# Mutations at the interface of a helical minibinder and ribosomal protein uL5

The target was large ribosomal subunit protein uL5 from Ureaplasma urealyticum serovar 10: MAFLKDLYKNKVAKDLQKEFAYSSVMQIPKIEKVVINAGIGNAVADKKHLEAAISELTLITGQRPVETKAKKSIATFKLRAGQSIGAKVTLRGDRMWAFIETLFNIALPRVRDFKGISNNSFDDQGNYTLGIKEQIIFPQVVYDDVKSVRGFDVTFVTTAKTAQEAKALLVGLGAPFQKVRGDK

The starting design was a 94-residue minibinder: SKQDAKMIRMIKRHLIRAKRRLRILRRLLRIAERRGASKRKIQAIRVQIRFTEQKIRMLKRQLRIAVRMWLEHTPGGGDDDNVDMGQTRRLLAN

Structure prediction before any mutation:
């Protein structure tokens, strides 16, 4: 069992219940899934970038991504309908928890001049999106094998009803948010 | 407090398991090298070793924090909490 899954069950869920006074266990926020999406702007011109992104995300997550394809032809960007423009993977269960643990505790601390993740990237459905600029922050990515530095978006899909509850969930799991003035 | 002690015991379980996995991975690497396994297979084992080493460092950091919080919340040393500080020091040192 992943450490963060244990932490959620043994501490975070209980803390959330106390903080928000939930009357039912079903009301306690949890992470439903994590969606990772990599847009490959030049995949049309060079499929090697797409293949590298798929390989790297497979190493990072333990799960092979699905290619994402253009829905319409866009001549200005030289895109044709059906052409692969990125890669997407949805993580649940143990693979999800292992990814979150690596992200919060290993990868994010390796970001250059890391000041924390944004406090303002919650939607009104309680989801949070984080942009990763460099895949090399993940230990599964071998720097010497990297041809091109690339990023991807990580979306935490939660059962929280508000951004306040979603943030409390992620803070409890160790998400390194930017400090607000007055925080220690 | 009893909650702080439970947290320490949980972190210890994960740390012990990660240390055992590291020993197993290092044995697998030695075996693969002696058998002349492919460069790809050897590199895959080395990536898992690096990942496990980083996980151990993270778990040690978490253990130090949890012990600090336990001591702050339990000024009398917490005899009733059943925290084995000898084992704790050994896990952090190795």
């Amino acid at each position: 069992m992943a450490f963060l899954k244990d932490l959620y069950k043994n501490k975070v869920a209980k803390d959330l219940q106390k903080e928000f006074a939930y009357s039912s266990v079903m009301q306690i926020p949890k992470i439903e899934k994590v969606v990772i999406n990599a847009g490959i702007g030049n995949a049309v011109a060079d499929k090697k970038h797409l293949e590298a992104a798929i390989s790297e995300l497979t190493l990072i997550t333990g799960q092979r991504p699905v290619e994402t394809k253009a829905k319409k032809s866009i001549a200005t960007f030289k895109l044709r309908a059906g052409q692969s423009i990125g890669a997407k993977v949805t993580l649940r269960g143990d693979r999800m928890w292992a990814f979150i643990e690596t992200l919060f505790n290993i990868a994010l601390p390796r970001v250059r001049d890391f000041k924390g993740i944004s406090n303002n990237s919650f939607d009104d459905q309680g989801n949070y999106t984080l942009g990763i600029k460099e895949q090399i922050i993940f230990p599964q990515v071998v720097y010497d094998d990297v041809k091109s530095v690339r990023g991807f978006d990580v979306t935490f899909v939660t059962t929280a009803k508000t951004a306040q509850e979603a943030k409390a969930l992620l803070v409890g799991l160790g998400a390194p948010f930017q400090k607000v003035r007055g925080d220690k | 407090s009893k909650q702080d002690a439970k947290m320490i015991r949980m972190i210890k379980r994960h740390l012990i398991r990660a240390k055992r996995r590291l020993r197993i991975l290092r044995r697998l690497l030695r075996i693969a090298e002696r058998r002349g396994a492919s460069k790809r297979k050897i590199q895959a084992i080395r990536v898992q070793i690096r990942f496990t080493e980083q996980k151990i460092r993270m778990l040690k950091r978490q253990l130090r924090i949890a012990v600090r919080m336990w001591l702050e919340h339990t000024p009398g040393g917490g005899d009733d909490d059943n925290v084995d500080m000898g084992q704790t020091r050994r896990l952090l040192a190795n």

The site combined the target's N-terminal helix (Phe3, Asp6, Leu7, Asn10, Lys11), a second helical stretch (Glu101, Thr102, Asn105, Ile106) and the loop around Pro139. Binder helix 1 lay along the N-terminal helix, while helix 2 reached from the loop to target Phe3.

All structures and outcomes were computed, and none was measured in the laboratory. Each step was compared with the parent, the best design so far, and its mutations were carried forward only if they improved on it.

## The target's N-terminal helix and Ile106

Step 1 combined R13P, Q54N and R61A, which weakened the predicted interaction. Binder Gln54, in helix 2, had rested against target Ile106 and Pro139, whereas the two arginines had only grazed the target. The variant could not be placed reliably, so its contacts were unknown. Proline may have distorted helix 1, although its effect was not isolated.

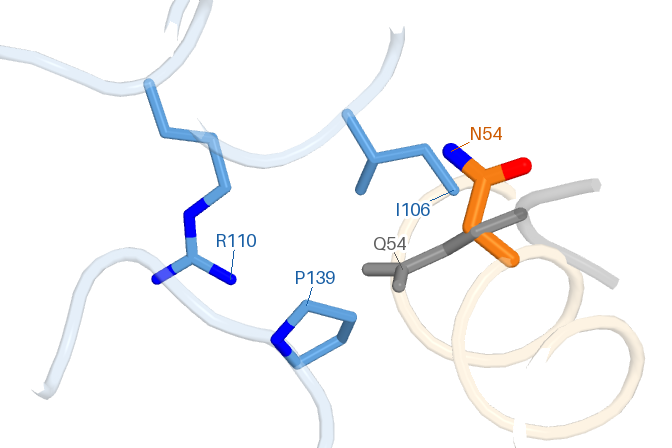
Q54N beside target Ile106, Arg110 and Pro139, with the old side chain in gray, the new one in orange and target residues in blue. Dashes in these pictures mark polar contacts in a single prediction; a bond that most other predictions lack is treated as absent in the text.

Step 2 introduced M10G, Q43M and L59I, which worsened modelled binding. Binder Met10 had covered target Phe3, Asp6, Leu7 and Asn10, binder Leu59 had also met Phe3, and binder Gln43 had brushed target Val142. No dependable arrangement emerged. Glycine removes the side chain and favors helices poorly, either of which could have contributed.

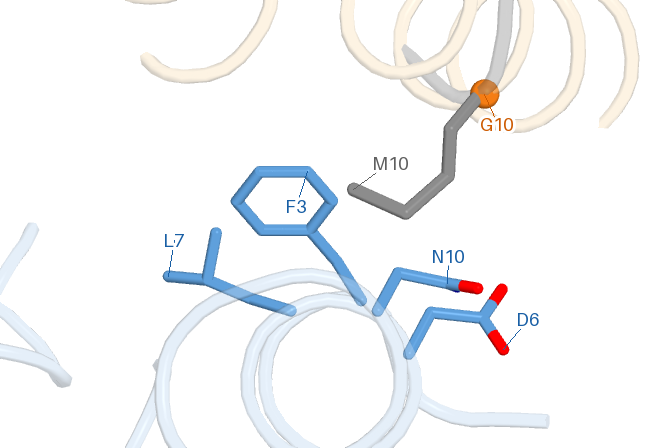
M10G laid onto the parent's pose, near target Phe3, Asp6, Leu7 and Asn10.

For M7E, M10V and Q54I in step 3, the computed verdict was unfavorable. Binder Met7 had lain against target Leu7 and Lys11, next to the patch covered by binder Met10. The new complex was too uncertain to interpret, but the branched valine and isoleucine may have suited these helical positions less well than flexible side chains.

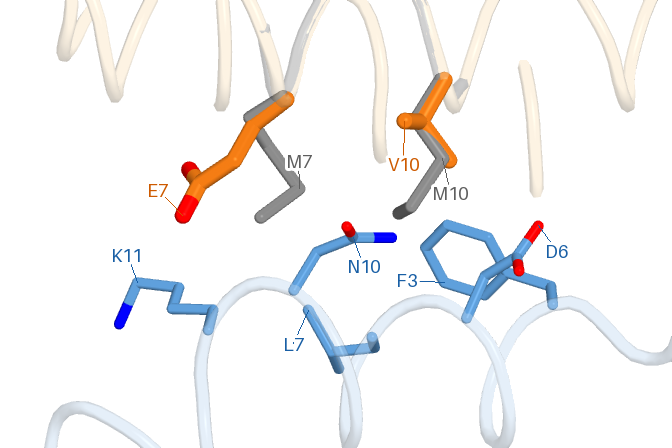
M10V and M7E superimposed on the parent's pose, with target Phe3, Asp6, Leu7, Asn10 and Lys11.

Modelling M7V, M10L and Q54A in step 4 returned essentially unaltered binding. The binder nevertheless sat differently: its Val7 and Leu10 met target Thr58, Leu10 also reached target Leu59, and its Ala54 only skimmed target Ile106. The result therefore said little about the original site, and the starting design remained the parent.

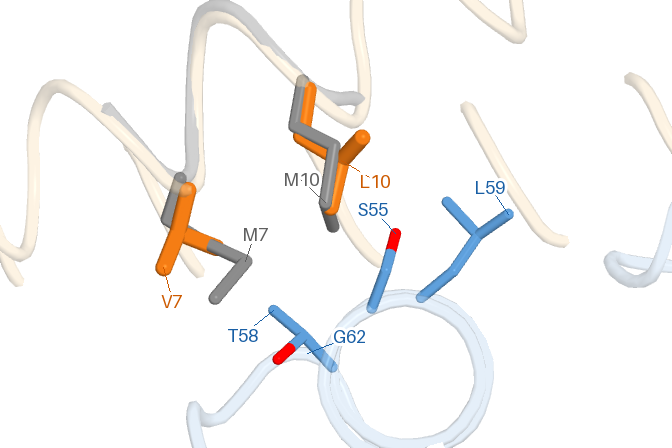
M10L and M7V near target Ser55, Thr58, Leu59 and Gly62, with the old binder laid onto the new pose.

## Helix 2 and the target's Pro139 loop

In step 5, the R50E and F51L variant gained greatly in predicted affinity and became the parent. Binder Arg50 had scarcely reached target Val142, whereas Glu50 formed a salt bridge with target Arg110. Binder Phe51 had leaned on target Thr102, whereas Leu51 settled against target Pro139 and Gln140. Elsewhere, binder Met10 lost target Leu7. Both charge complementarity and a better fit of the smaller hydrophobe were plausible causes, and this step could not separate them.

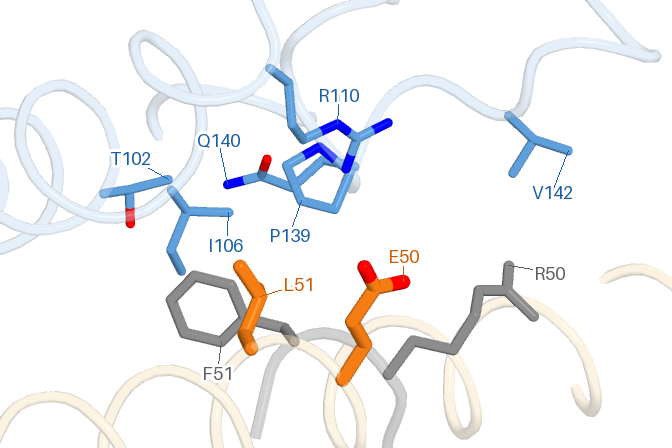
F51L and R50E among target Thr102, Ile106, Arg110, Pro139, Gln140 and Val142.

In step 6, M10L, L51M and M58Q were harmful to predicted binding. Binder Met51 kept the loop contacts and added target Ile106. However, binder Leu10 and Gln58 both lacked the contact with target Phe3 that the methionines had made. Thinner nonpolar cover on that ring from both helices may have outweighed the addition.

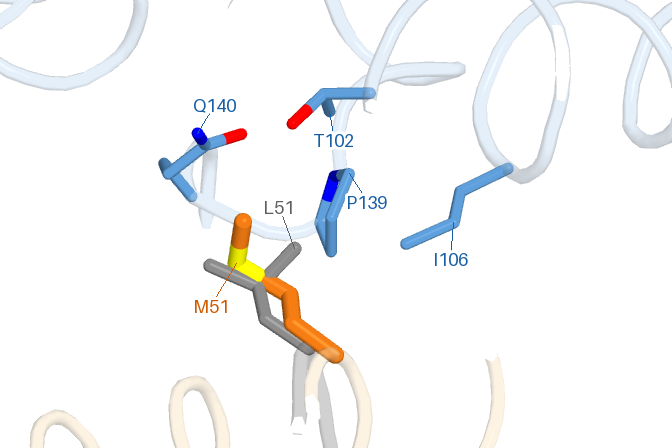
L51M with target Thr102, Ile106, Pro139 and Gln140.

The main finding for L51Q and K55V, in step 7, was a much weaker predicted interaction. Binder Leu51 had packed against the loop, and binder Lys55 had paired with target Glu101. With no credible placement of the variant, the cause remained open, although polar glutamine would be expected to suit a proline surface less well than leucine.

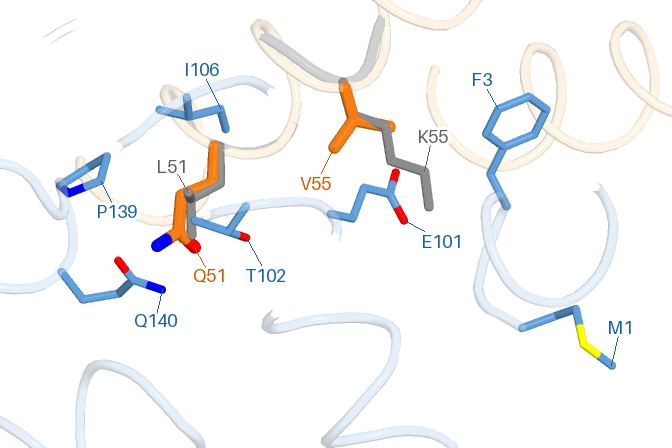
K55V and L51Q laid onto the parent's pose, with target residues including Glu101, Ile106, Pro139 and Gln140.

## The center and edges of the site

Step 8 brought M7V, Q54G and Q62H, which improved modelled binding and were carried forward with R50E and F51L. Binder His62, in helix 2, retained glutamine's contact with target Phe3 and added target Leu7. Binder Val7 kept only target Lys11, and binder Gly54 lightly touched target Asn105 and Ile106 where glutamine had packed against the latter. Binder Gln3 gained hydrogen bonds to target Lys14 and the backbone of target Asn10, while binder Lys55 lost its salt bridge. The smaller side chains may have let the helices settle differently, but no single mutation could be credited.

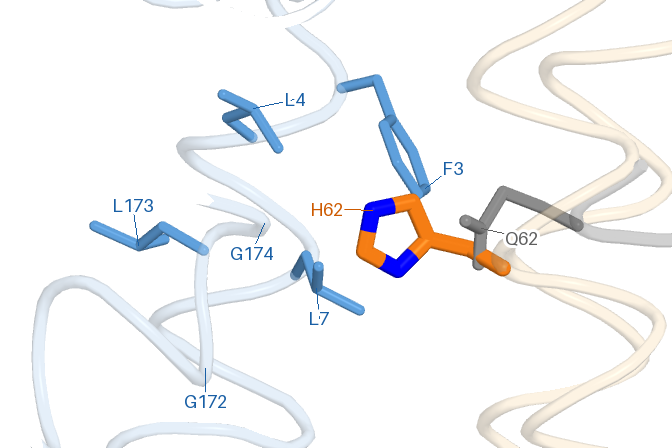
Q62H near target Phe3, Leu4, Leu7, Gly172, Leu173 and Gly174.

For M10L, R40K and Q43R in step 9, the computed verdict was strongly unfavorable. Binder Met10 had contacted target Phe3, Asp6 and Leu7. In helix 2, Gln43 had rested on target Val142, and Arg40 had no stable partner. The variant's position was unresolved, and the earlier contacts did not explain so large a loss.

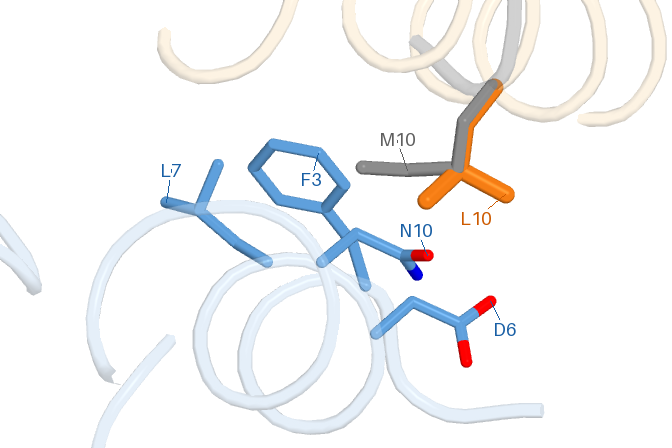
M10L superimposed on the parent's pose, beside target Phe3, Asp6, Leu7 and Asn10.

Modelling G54N and R61L in step 10 returned severely impaired binding. Binder Gly54 had sat just within reach of target Asn105 and Ile106, and binder Arg61 had grazed target Gly174. No reliable complex was obtained. Asparagine might have crowded the target helix, but here, as in step 1, it arrived together with the removal of Arg61.

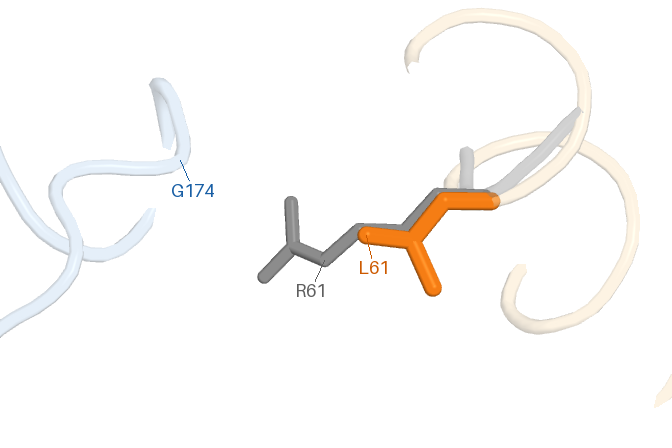
R61L laid onto the parent's pose, near target Gly174.

In step 11, the L51D, K55H and L59I variant lost much of its predicted affinity. Binder Asp51 kept target Ile106 but lost Pro139. Binder His55 leaned on target Glu101, and binder Ile59 preserved the contact with target Phe3, although binder Met10 slipped off that ring. Placing a carboxylate against a nonpolar patch was a likely cost, consistent with the glutamine variant in step 7.

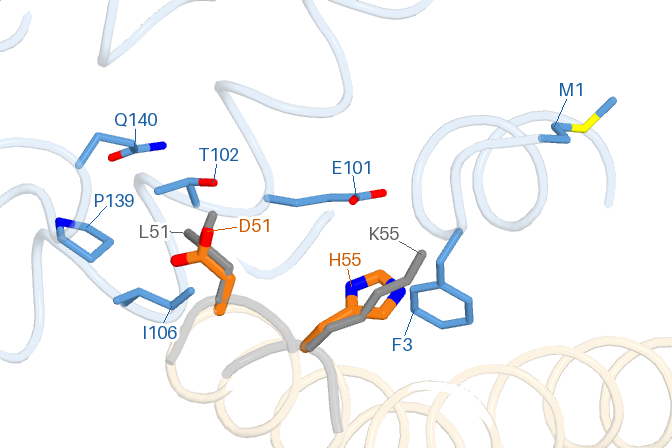
L51D and K55H with target residues including Phe3, Glu101, Ile106 and Pro139.

## Polar contacts and the surroundings of target Phe3

In step 12, H14I, E50F and R57Y were very harmful to predicted binding. Binder Ile14, in helix 1, still met target Phe3 but could not reproduce histidine's hydrogen bond to target Asp6. Binder Phe50 traded the salt bridge for packing against target Ile106, Arg110 and Pro139. Binder Tyr57 lacked even arginine's marginal contacts, and binder Met10 left target Phe3. Losing two polar links at once may have been responsible.

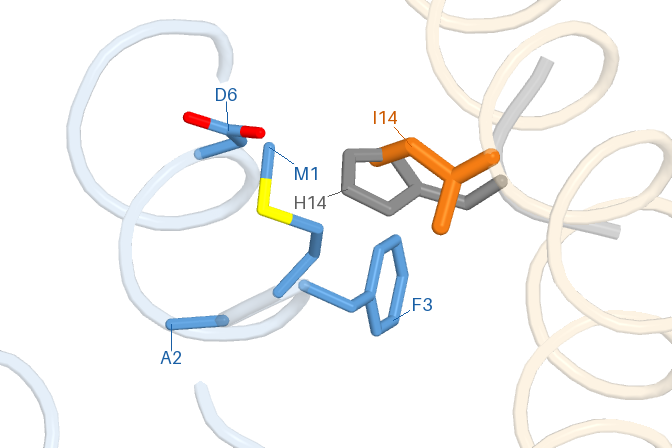
H14I beside target Met1, Ala2, Phe3 and Asp6.

Step 13 paired M10L with E50I, which left the predicted interaction about the same, so the parent was retained. Binder Leu10 touched target Asp6 and Asn10 but no longer Phe3 or Leu7. Binder Ile50 kept target Pro139 without the salt bridge, and binder Gln3 stopped packing against target Lys14. Unless the mutations offset one another, neither the bridge nor Met10 was essential, which hinted that Leu51 had mattered in step 5.

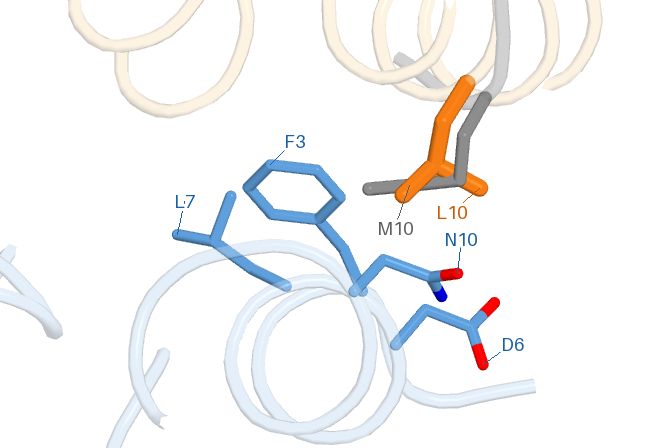
M10L with target Phe3, Asp6, Leu7 and Asn10.

Step 14 introduced Q3F, I11N and R57W, which sharply worsened modelled binding. Binder Gln3 had hydrogen-bonded to target Asn10 and Lys14, binder Ile11 had pressed on target Phe3, and binder Arg57 had been peripheral. The variant adopted no trustworthy pose. The helix 1 mutations had reversed the polarity of two contact positions, a possible explanation.

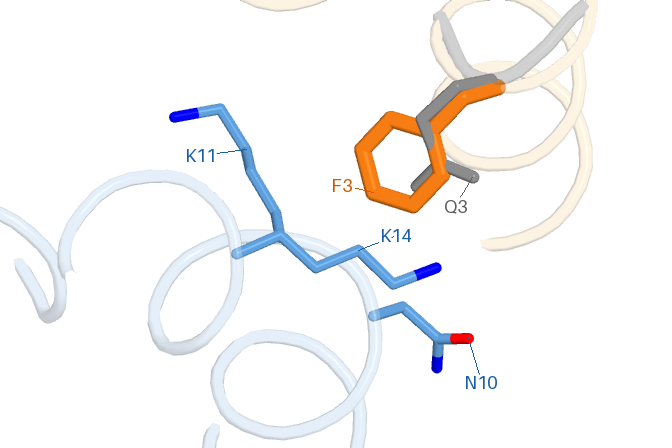
Q3F superimposed on the parent's pose, near target Asn10, Lys11 and Lys14.

For H14Y and M58F in step 15, the computed verdict was unfavorable. Binder Tyr14 kept target Phe3 and the hydrogen bond to Asp6 while reaching Met1 and Ala2. Binder Phe58 added target Phe104 to methionine's partners, and binder Gly54 and Arg61 gained hydrogen bonds to the target. These richer contacts did not account for the decline.

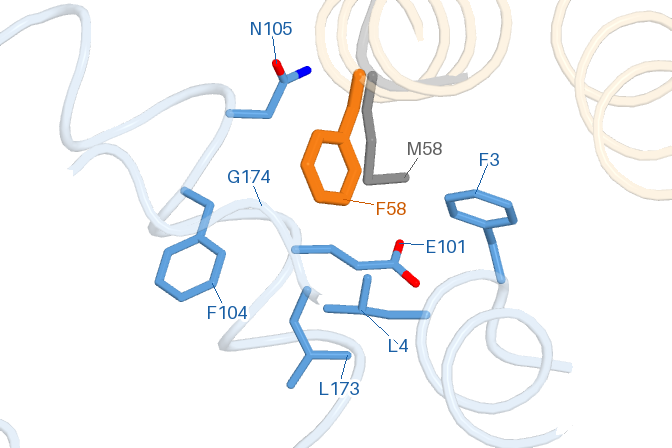
M58F among target residues including Phe3, Leu4, Glu101, Phe104 and Asn105.

## The interface as a whole

The best design came from step 8, carried M7V, R50E, F51L, Q54G and Q62H, and was predicted to bind far better than the start, with a confidently modelled interface: SKQDAKVIRMIKRHLIRAKRRLRILRRLLRIAERRGASKRKIQAIRVQIELTEGKIRMLKRHLRIAVRMWLEHTPGGGDDDNVDMGQTRRLLAN

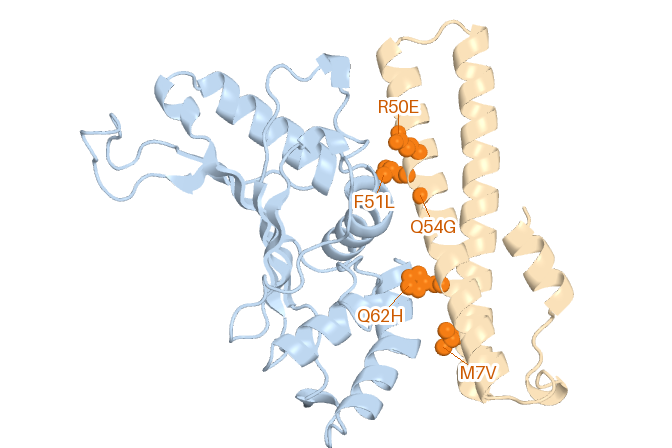
The final complex, with the target in pale blue, the binder in pale orange and side chains that differ from the start as orange spheres.

The predictions favored a binder that covered two nonpolar patches. Binder Met10, Ile11, His14, Met58, Leu59 and His62 surrounded target Phe3, while binder Val47 and Leu51 lay against target Pro139, with Leu51 also reaching target Ile106. Small residues at binder positions 7 and 54 accompanied this fit. Around it, binder Gln3 and His14 supplied hydrogen bonds to the target's N-terminal helix, and binder Glu50 paired with target Arg110, although isoleucine was tolerated there alongside M10L.

Because mutations always came in groups, the cautions were provisional. The predictions disfavored polar or charged residues at binder positions 11 and 51, proline or glycine within helix 1, and loss of hydrogen bonding at positions 3 and 14. They also disfavored larger aromatic rings at positions 14 and 58 together, even though these touched more of the target.